# Design review of a minibinder against a ricin B lectin domain

The target is a ricin B lectin domain-containing protein from Agaricomycetes, possibly a single domain of it: MPIATGLYIIKNVKQTNIAALADPNDGSPLAANARSYGDDEKWNVSLLGNGKYTIRNLQQASFANAGNRASAGATVEGRAQQQQWEIQETRVKGQYTIATTDSRIYWGLADDQPGTPIELSTSATDTRNWWSFERA

The starting design is a 91-residue minibinder: YYYYYDYYEYQSEEYQKQQMELILEMFEQSAKEQWERNKEKGEEAREAIAKMFEKRAKKYAKQFSPKIRREFFMRFRMMMMRLMMMMMAQQ

Predicted complex (target, then binder):
């Protein structure tokens, strides 16, 4: 049940807020907000031939990127340089993890406050680290 | 390693064409929404929206080889012109 290439809203399962990127500058953090339907909340999610994904903000054209030394606690950022991600369905249909390809550390969202940064987290079973993809 | 870096930057031609189709579709939908939200603000707002999409198009186009990039910009400009004419006809 892989995610098909397309334009999506990326919603946190636990917190329900939507991934967004407000700033085009390299290193700007991805953060989550209540749905506002702006282009900064829409993501080109593209399945590559190797089964991995790129995730690119519609408004900013930046790729979601955790940098070179991705570890737990690192913020997912927007950058011109792409990074590949693993998107895998959890035990719950329609809910997915988004992970680094080398260390399997997951996008996570700690709370439901507007603007909370999306940070890498180690748990594959914490629903704060699970996401749904809604066609935009 | 030079070859490795160039290969990594450009995906297959089939992938690039699929991305071009998707991006043009996304831009058309977004541009229609932006112009609809701003239709009361006049010509300066329409010009600003067009400039915004040109900047986005340039950033997205970096993923394309020179051949695909030329086709992308031709189709992008045709799309933006069609949208502008359609919006002016609705006034």
């Amino acid at each position: 049940m892989p995610i098909a290439t397309g334009l999506y809203i990326i919603k946190n399962v636990k917190q329900t807020n939507i991934a967004a990127l407000a700033d085009p500058n390299d290193g700007s953090p991805l953060a989550a907000n209540a749905r506002s339907y702006g282009d900064d909340e829409k993501w080109n999610v593209s399945l590559l031939g190797n089964g991995k994904y790129t995730i690119r903000n519609l408004q900013q054209a930046s790729f979601a990127n955790a940098g070179n030394r991705a570890s737990a606690g690192a913020t997912v950022e927007g950058r011109a340089q792409q990074q590949q991600w693993e998107i895998q369905e959890t035990r719950v249909k329609g809910q997915y993890t988004i992970a680094t390809t080398d260390s399997r550390i997951y996008w996570g969202l700690a709370d439901d406050q507007p603007g909370t940064p999306i940070e890498l987290s180690t748990s594959a079973t914490d629903t704060r680290n699970w996401w749904s993809f809604e066609r935009a | 390693y030079y070859y490795y870096y160039d290969y990594y930057e450009y995906q297959s031609e089939e992938y690039q064409k699929q991305q071009m189709e998707l991006i043009l579709e996304m831009f058309e939908q977004s541009a229609k929404e932006q112009w609809e939200r701003n239709k009361e603000k006049g010509e300066e707002a329409r010009e600003a929206i067009a400039k915004m999409f040109e900047k986005r198009a340039k950033k997205y186009a970096k993923q394309f080889s020179p051949k695909i990039r030329r086709e992308f910009f031709m189709r992008f400009r045709m799309m933006m012109m069609r949208l502008m004419m359609m919006m002016m006809a609705q006034q």

The site combines exposed hydrophobic residues of the target (L7, L48, L58, A61) with polar and charged ones (D39, K42, N44, S46, R56, Q59). From helix 2 of the starting binder, Y15 rests on target L48, Q19 hydrogen-bonds to target S46, M26 and F27 cover target L58, and S30 and E33 meet target D39 and K42. From helix 3, binder R56 pairs with target D39, while binder K59 and Y60 lie by target R56 and A61. Both chains have an arginine at position 56.

All structures and binding outcomes here come from prediction, and none is measured. Each round mutates the parent, meaning the best design so far, and is compared with it.

Round 1. Judged against the parent, the E33D/Y60H variant's predicted hold on the target is looser. Binder E33, in helix 2, forms a salt bridge with target K42 while sitting near the like charge of target D39, and the shorter aspartate keeps no stable contact. In helix 3, H60 packs against target R56 and A61 as the tyrosine does, but its hydrogen bond moves from the backbone of target N57 to that of L58. The lost salt bridge is a plausible cost, though the round does not separate the mutations. Neither is kept.

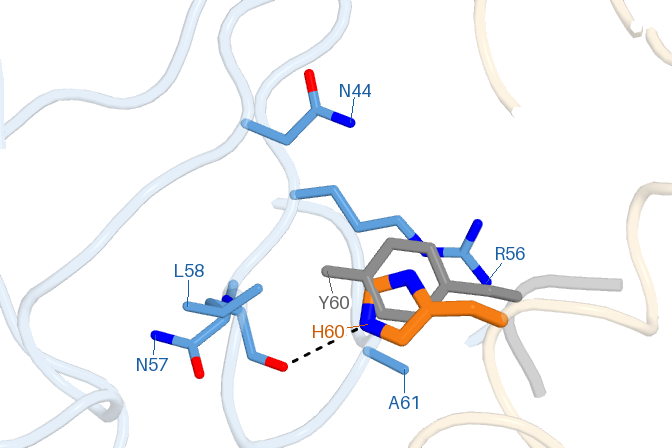
Y60H beside target R56, N57, L58 and A61, with the old side chain in gray, the new one in orange and target residues in blue. These views use one predicted model apiece and draw its polar contacts as dashes; the text counts only contacts that most of the models share.

Round 2. On this prediction, Q34E would make binding about the same. Binder Q34, in helix 2, only grazes target D39, and the glutamate has no lasting contact. Binder K59 picks up a hydrogen bond to the backbone of target Q60, with no evident net benefit. The starting design remains the parent.

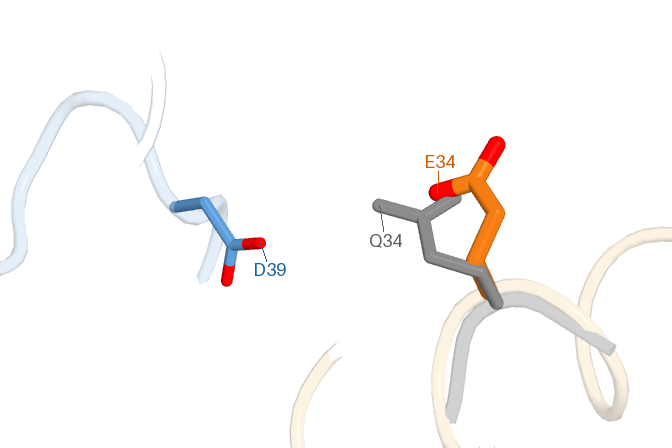
Q34E on the binder, shown with target D39.

Round 3. Next to the parent, the Q19M variant is predicted to bind the target worse. The amide of binder Q19, in helix 2, hydrogen-bonds to target S46, whereas methionine merely brushes target T5, N44 and S46. Methionine has similar reach but is a poor hydrogen-bonding partner, which suggests that filling this polar spot is not enough. The mutation is dropped.

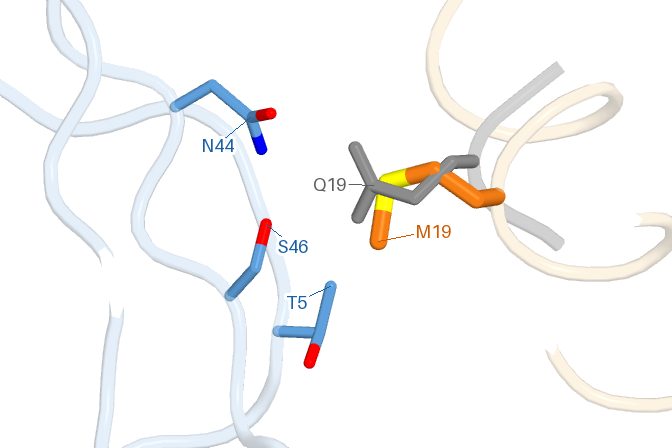
Q19M on the binder, shown with target T5, N44 and S46.

Round 4. Computed binding strength for the Y60H/Q63M variant is far higher than for the parent. Binder H60 retains the tyrosine's packing against target R56 and A61 and adds packing against L58. It also makes a backbone hydrogen bond to target R56 and bonds to the backbone of target L58 in place of N57. Binder position 63, a turn further along helix 3, skims target R56 as either glutamine or methionine. The closer fit of H60 is a tempting explanation, but Y60H is also part of the losing pair in round 1, so the gain can be assigned only to the combination. Y60H/Q63M becomes the parent.

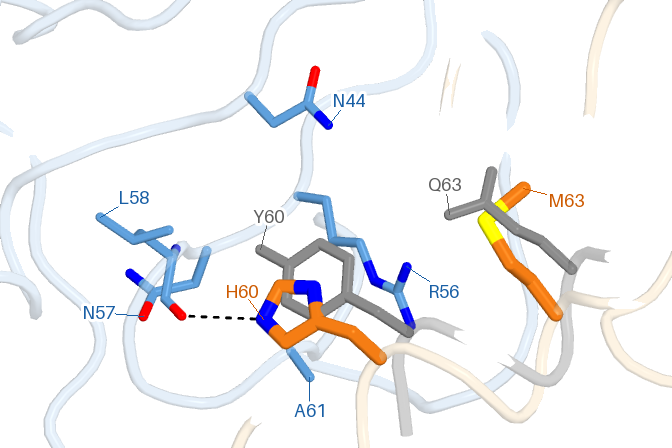
Y60H/Q63M on the binder, shown with target R56, N57, L58 and A61.

Round 5. The Y5H/H60D variant loses a great deal of predicted affinity. In the parent, Y5 in helix 1 has no regular contact with the target, while H60 sits against target R56, L58 and A61. The variant cannot be placed reliably on the target, so its contacts are unknown. A carboxylate may be costly against this partly hydrophobic patch, although an effect of Y5H is not excluded. The parent stands.

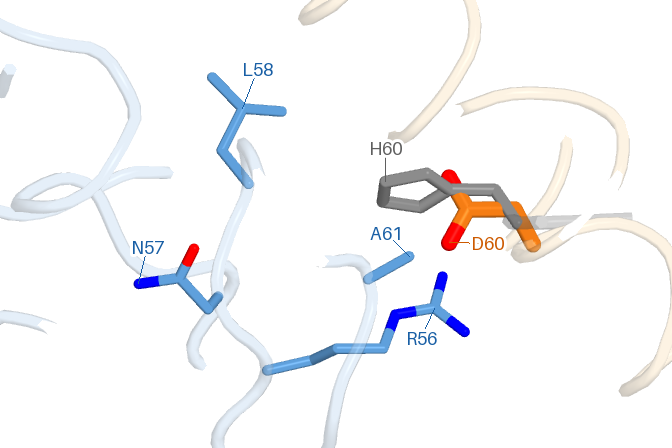
H60D on the binder, shown with target R56, N57, L58 and A61.

Round 6. For the K41G variant, the modelled strength of binding grows. Binder position 41, in helix 2, holds no contact with the target before or after. The new contacts arise in helix 1, where binder D6 hydrogen-bonds to target N50, and binder Y10 packs against target T54 and bonds to the backbone of target Q84. Glycine may let the helices settle differently, but the contacts do not show how the effect travels. K41G is carried forward.

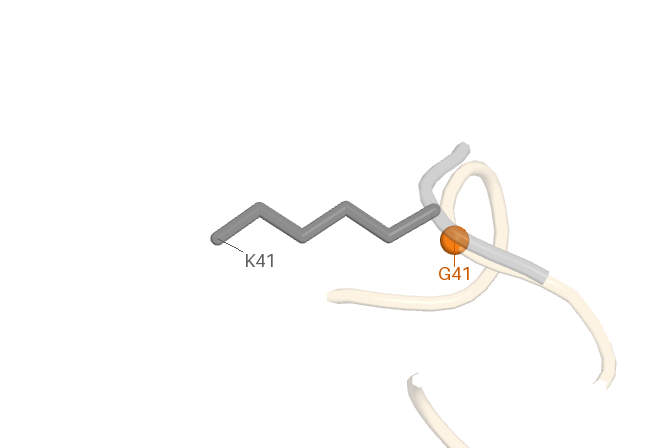
K41G on the binder, with no target residue near enough to be drawn.

Round 7. Set against the parent, the L22K variant's predicted hold on the target is far looser. Binder L22, in helix 2, leans on target T5, and with lysine there the prediction finds no convincing bound arrangement. A charge is probably hard to accommodate where leucine provides nonpolar packing, whether against the target or within the binder. L22 stays.

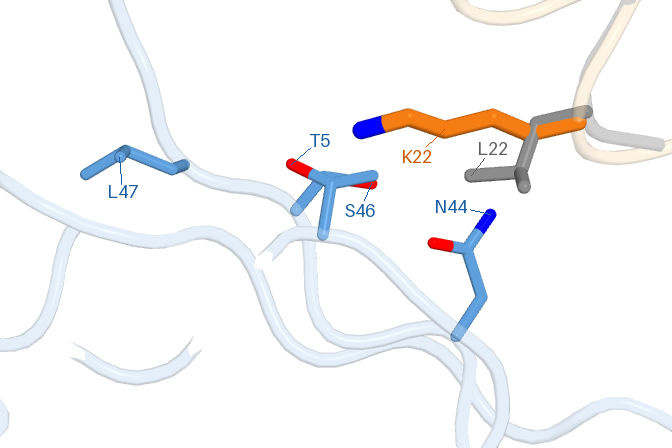
L22K, with the variant laid onto the parent's pose, shown with target T5, N44, S46 and L47.

Round 8. Q34R is expected to make binding weaker. Like the glutamine, arginine at this helix 2 position makes only glancing contact with target D39, and no salt bridge forms despite the opposite charges. Elsewhere, binder D6 loses its hydrogen bond to target N50, and binder E9 loses its packing against target L48 and its bond to the backbone of target G49. The cost therefore appears to be indirect, and Q34 is retained.

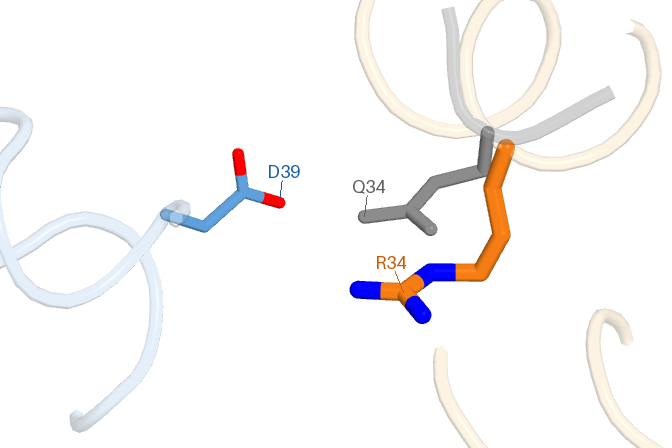
Q34R on the binder, shown with target D39.

Round 9. Compared with the parent, the R56I variant binds the target worse in the model. Binder R56, in helix 3, lies along target D39 and Q59 and forms a salt bridge with D39, while isoleucine keeps only the Q59 contact. Helix 2 gains contacts with target K42 and Y37, but binder E9 and Y10 give up contacts with target L48, G49 and Q84. The missing charge pair is the most direct explanation, and the parent is unchanged.

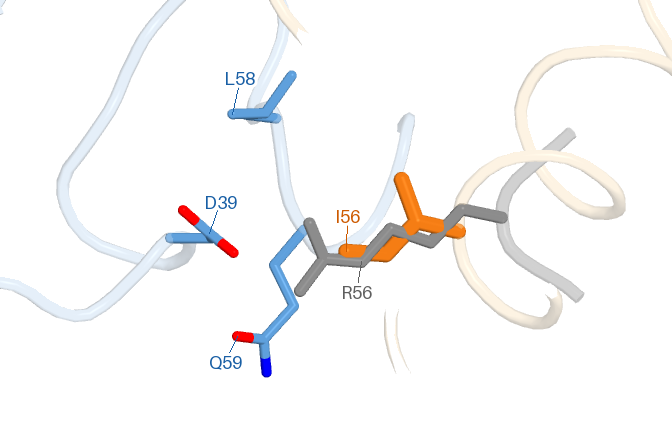
R56I on the binder, shown with target D39, L58 and Q59.

Round 10. Predicted binding strength for the M26Y variant is higher than for the parent. Binder M26, in helix 2, contacts target G6, L7, N44 and L58. Tyrosine keeps G6, L7 and N44 and releases L58, and binder Y10 loses its contacts with target T54 and Q84. The contacts alone do not explain the gain, though a flat ring may fit well over the shallow surface that a glycine leaves. M26Y joins the parent.

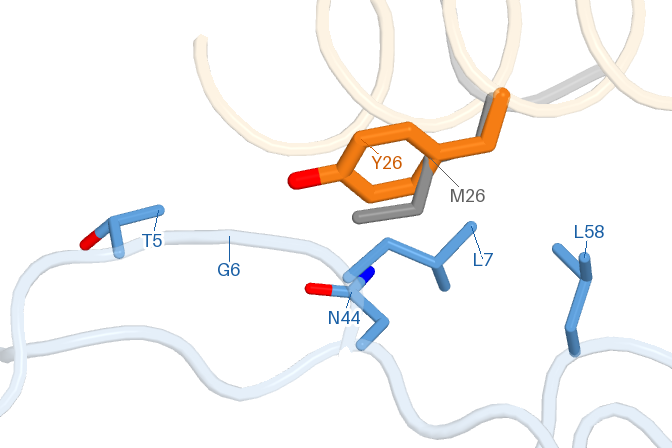
M26Y on the binder, shown with target G6, L7, N44 and L58.

Round 11. The Y26E variant suffers a large loss of computed affinity. Glutamate touches target L7 and L58 and hydrogen-bonds to N44, but it no longer covers G6 as the tyrosine does. Along helix 2, binder Q19 loses the hydrogen bond it makes to target N44 in the parent, L22 leaves target T5, and Q29 loses its bond to the backbone of target A136. A charge probably suits the leucine patch poorly, and E26 may also compete with Q19 for target N44. Y26 stays.

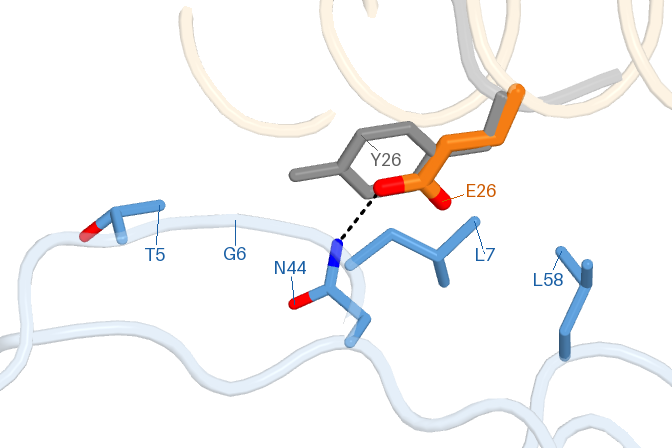
Y26E on the binder, shown with target T5, G6, L7, N44 and L58.

Round 12. For the S30K/R56K variant, the predicted strength of binding shrinks sharply. In the parent, both binder residues engage target D39, S30 through a hydrogen bond from helix 2 and R56 through a salt bridge from helix 3. The variant yields no trustworthy complex. Lysine is much longer than serine and lacks arginine's flat guanidinium group, so geometry may matter here as well as charge. The blame cannot be divided, and both mutations are discarded.

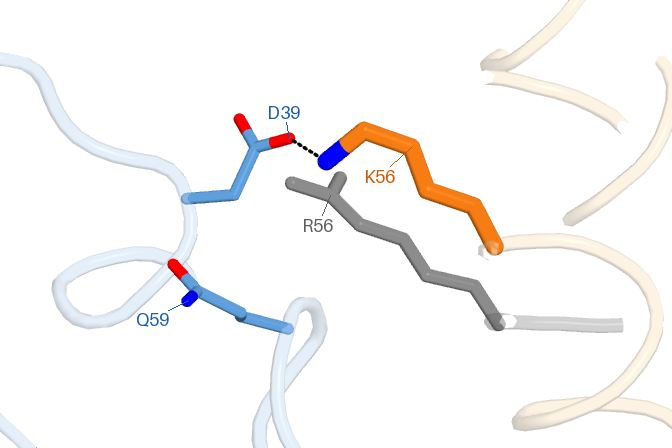
R56K on the binder, shown with target D39 and Q59.

Round 13. On this prediction, R56W/M63F would make binding much weaker. Binder W56 still lies against target D39 and Q59 and bonds to the Q59 backbone, but the salt bridge is gone. Also in helix 3, F63 packs against target R56, which methionine only skims. Binder L22 slides from target T5 to G6, binder Y26 leaves target G6 and N44 for a hydrogen bond to D39, and binder D6 gains a bond to target Q84. One or both bulky rings may be displacing helix 2, compounding the loss of the charge pair. Neither mutation is kept.

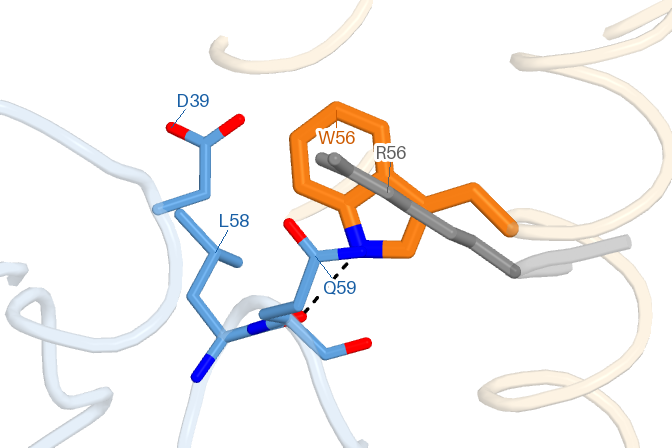
R56W on the binder, shown with target D39, L58 and Q59.

Round 14. Next to the parent, the Q11N variant is predicted to bind about equally well. Binder Q11 lies in a loop with no persistent target contact, and asparagine just reaches target Q82. A conservative change at the rim seems to matter little, and the parent keeps Q11.

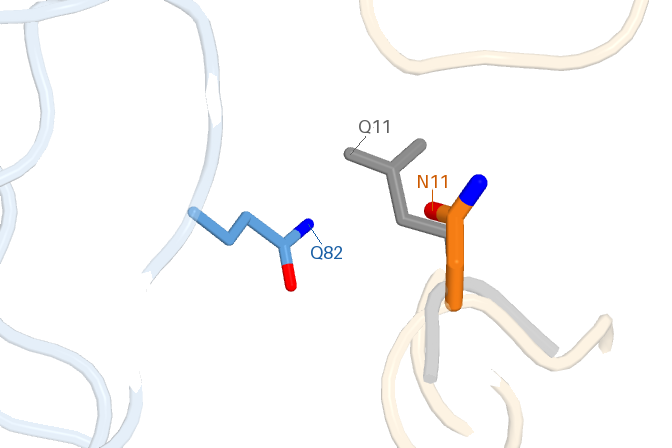
Q11N on the binder, shown with target Q82.

Round 15. Modelled binding strength for the Q19S/R56K variant is far lower than for the parent. Binder Q19 hydrogen-bonds to target N44 and S46 in the parent, and binder R56 pairs with target D39. The variant's placement is too uncertain to read contacts from. Serine is probably too short to replace the glutamine, and lysine may be an imperfect substitute for arginine. R56K also appears in round 12, but never alone, so its own cost is unknown. The parent stands.

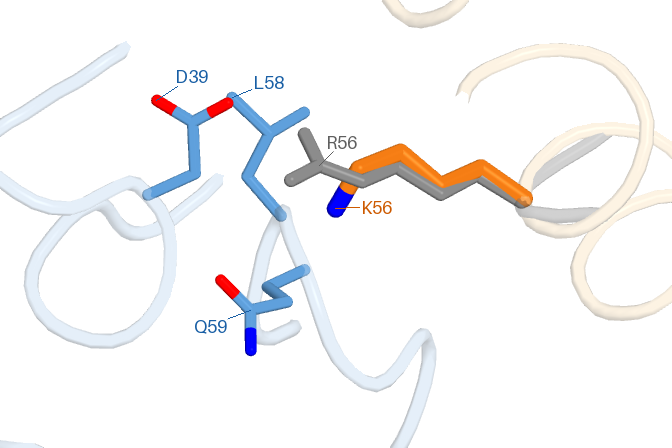
R56K, with the variant laid onto the parent's pose, shown with target D39, L58 and Q59.

Round 16. The Q19H variant loses much of its predicted affinity. Histidine hydrogen-bonds to target R56 in place of the glutamine's partners, target N44 and S46, and binder Y26 gains contact with target L58. Taken with Q19M, this suggests that the position depends on the reach and bonding pattern of the glutamine amide, which a rigid polar ring does not reproduce. Q19 stays.

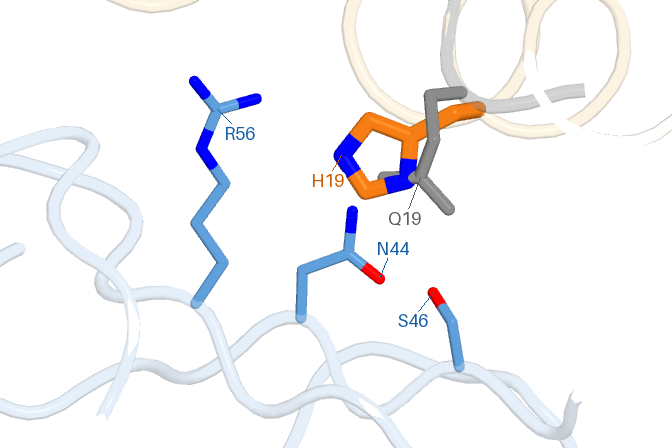
Q19H on the binder, shown with target N44, S46 and R56.

Round 17. For the K59P variant, the expected strength of binding falls steeply. Binder K59 makes only light contact with target P24, R56, Q59, Q60 and A61, and proline still brushes R56, Q59 and A61. However, the binder shifts on the target. Its Y26 moves from target G6 and N44 to L58, its F27 comes off L58, and its H60 gains a hydrogen bond to target R56. Proline lacks a backbone NH and probably distorts helix 3, which would explain so wide an effect from a lightly engaged position. The mutation is rejected.

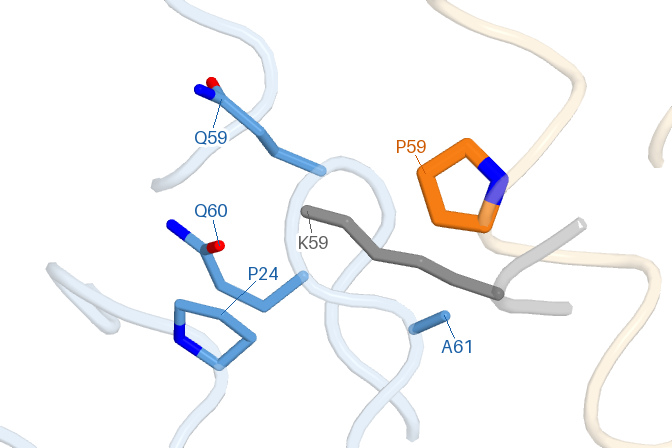
K59P on the binder, shown with target P24, Q59, Q60 and A61.

The best design is the round 10 variant, which carries M26Y/K41G/Y60H/Q63M and is predicted to bind far better than the start, with a confidently modelled interface: YYYYYDYYEYQSEEYQKQQMELILEYFEQSAKEQWERNKEGGEEAREAIAKMFEKRAKKHAKMFSPKIRREFFMRFRMMMMRLMMMMMAQQ

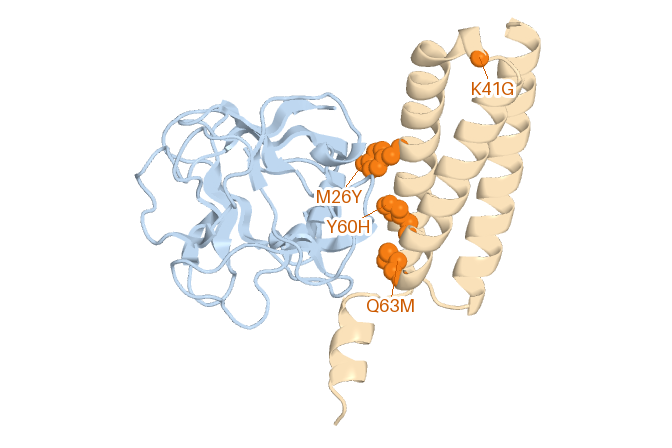
The whole final complex, with the target in pale blue, the binder in pale orange and the side chains that differ from the start as orange spheres.

The predictions favor a binder that combines well-placed polar groups with packing from helices 2 and 3. They prefer glutamine at binder position 19, bonding to target N44 and S46, and arginine at binder position 56, paired with target D39. Uncharged packing residues are favored at 22 and 26, with leucine against target T5 and tyrosine over target G6, L7 and N44. Histidine at 60, against target R56, L58 and A61, is favored together with methionine at 63, and glycine at 41 appears to help indirectly. Binder Y10, Y15 and F27 add aromatic packing against target Q82, L48 and L58 respectively, while binder Q29, S30 and E33 add polar links to target A136, D39 and K42, although none of these is tested alone.

The predictions disfavor lysine at binder position 22, glutamate at 26, arginine at 34, proline at 59 within helix 3, and probably aspartate at 60. Every variant that replaces binder Q19 or R56 is predicted to bind worse, even when it gains contacts elsewhere, so the glutamine's hydrogen bonds and the arginine's salt bridge are the interactions to preserve first.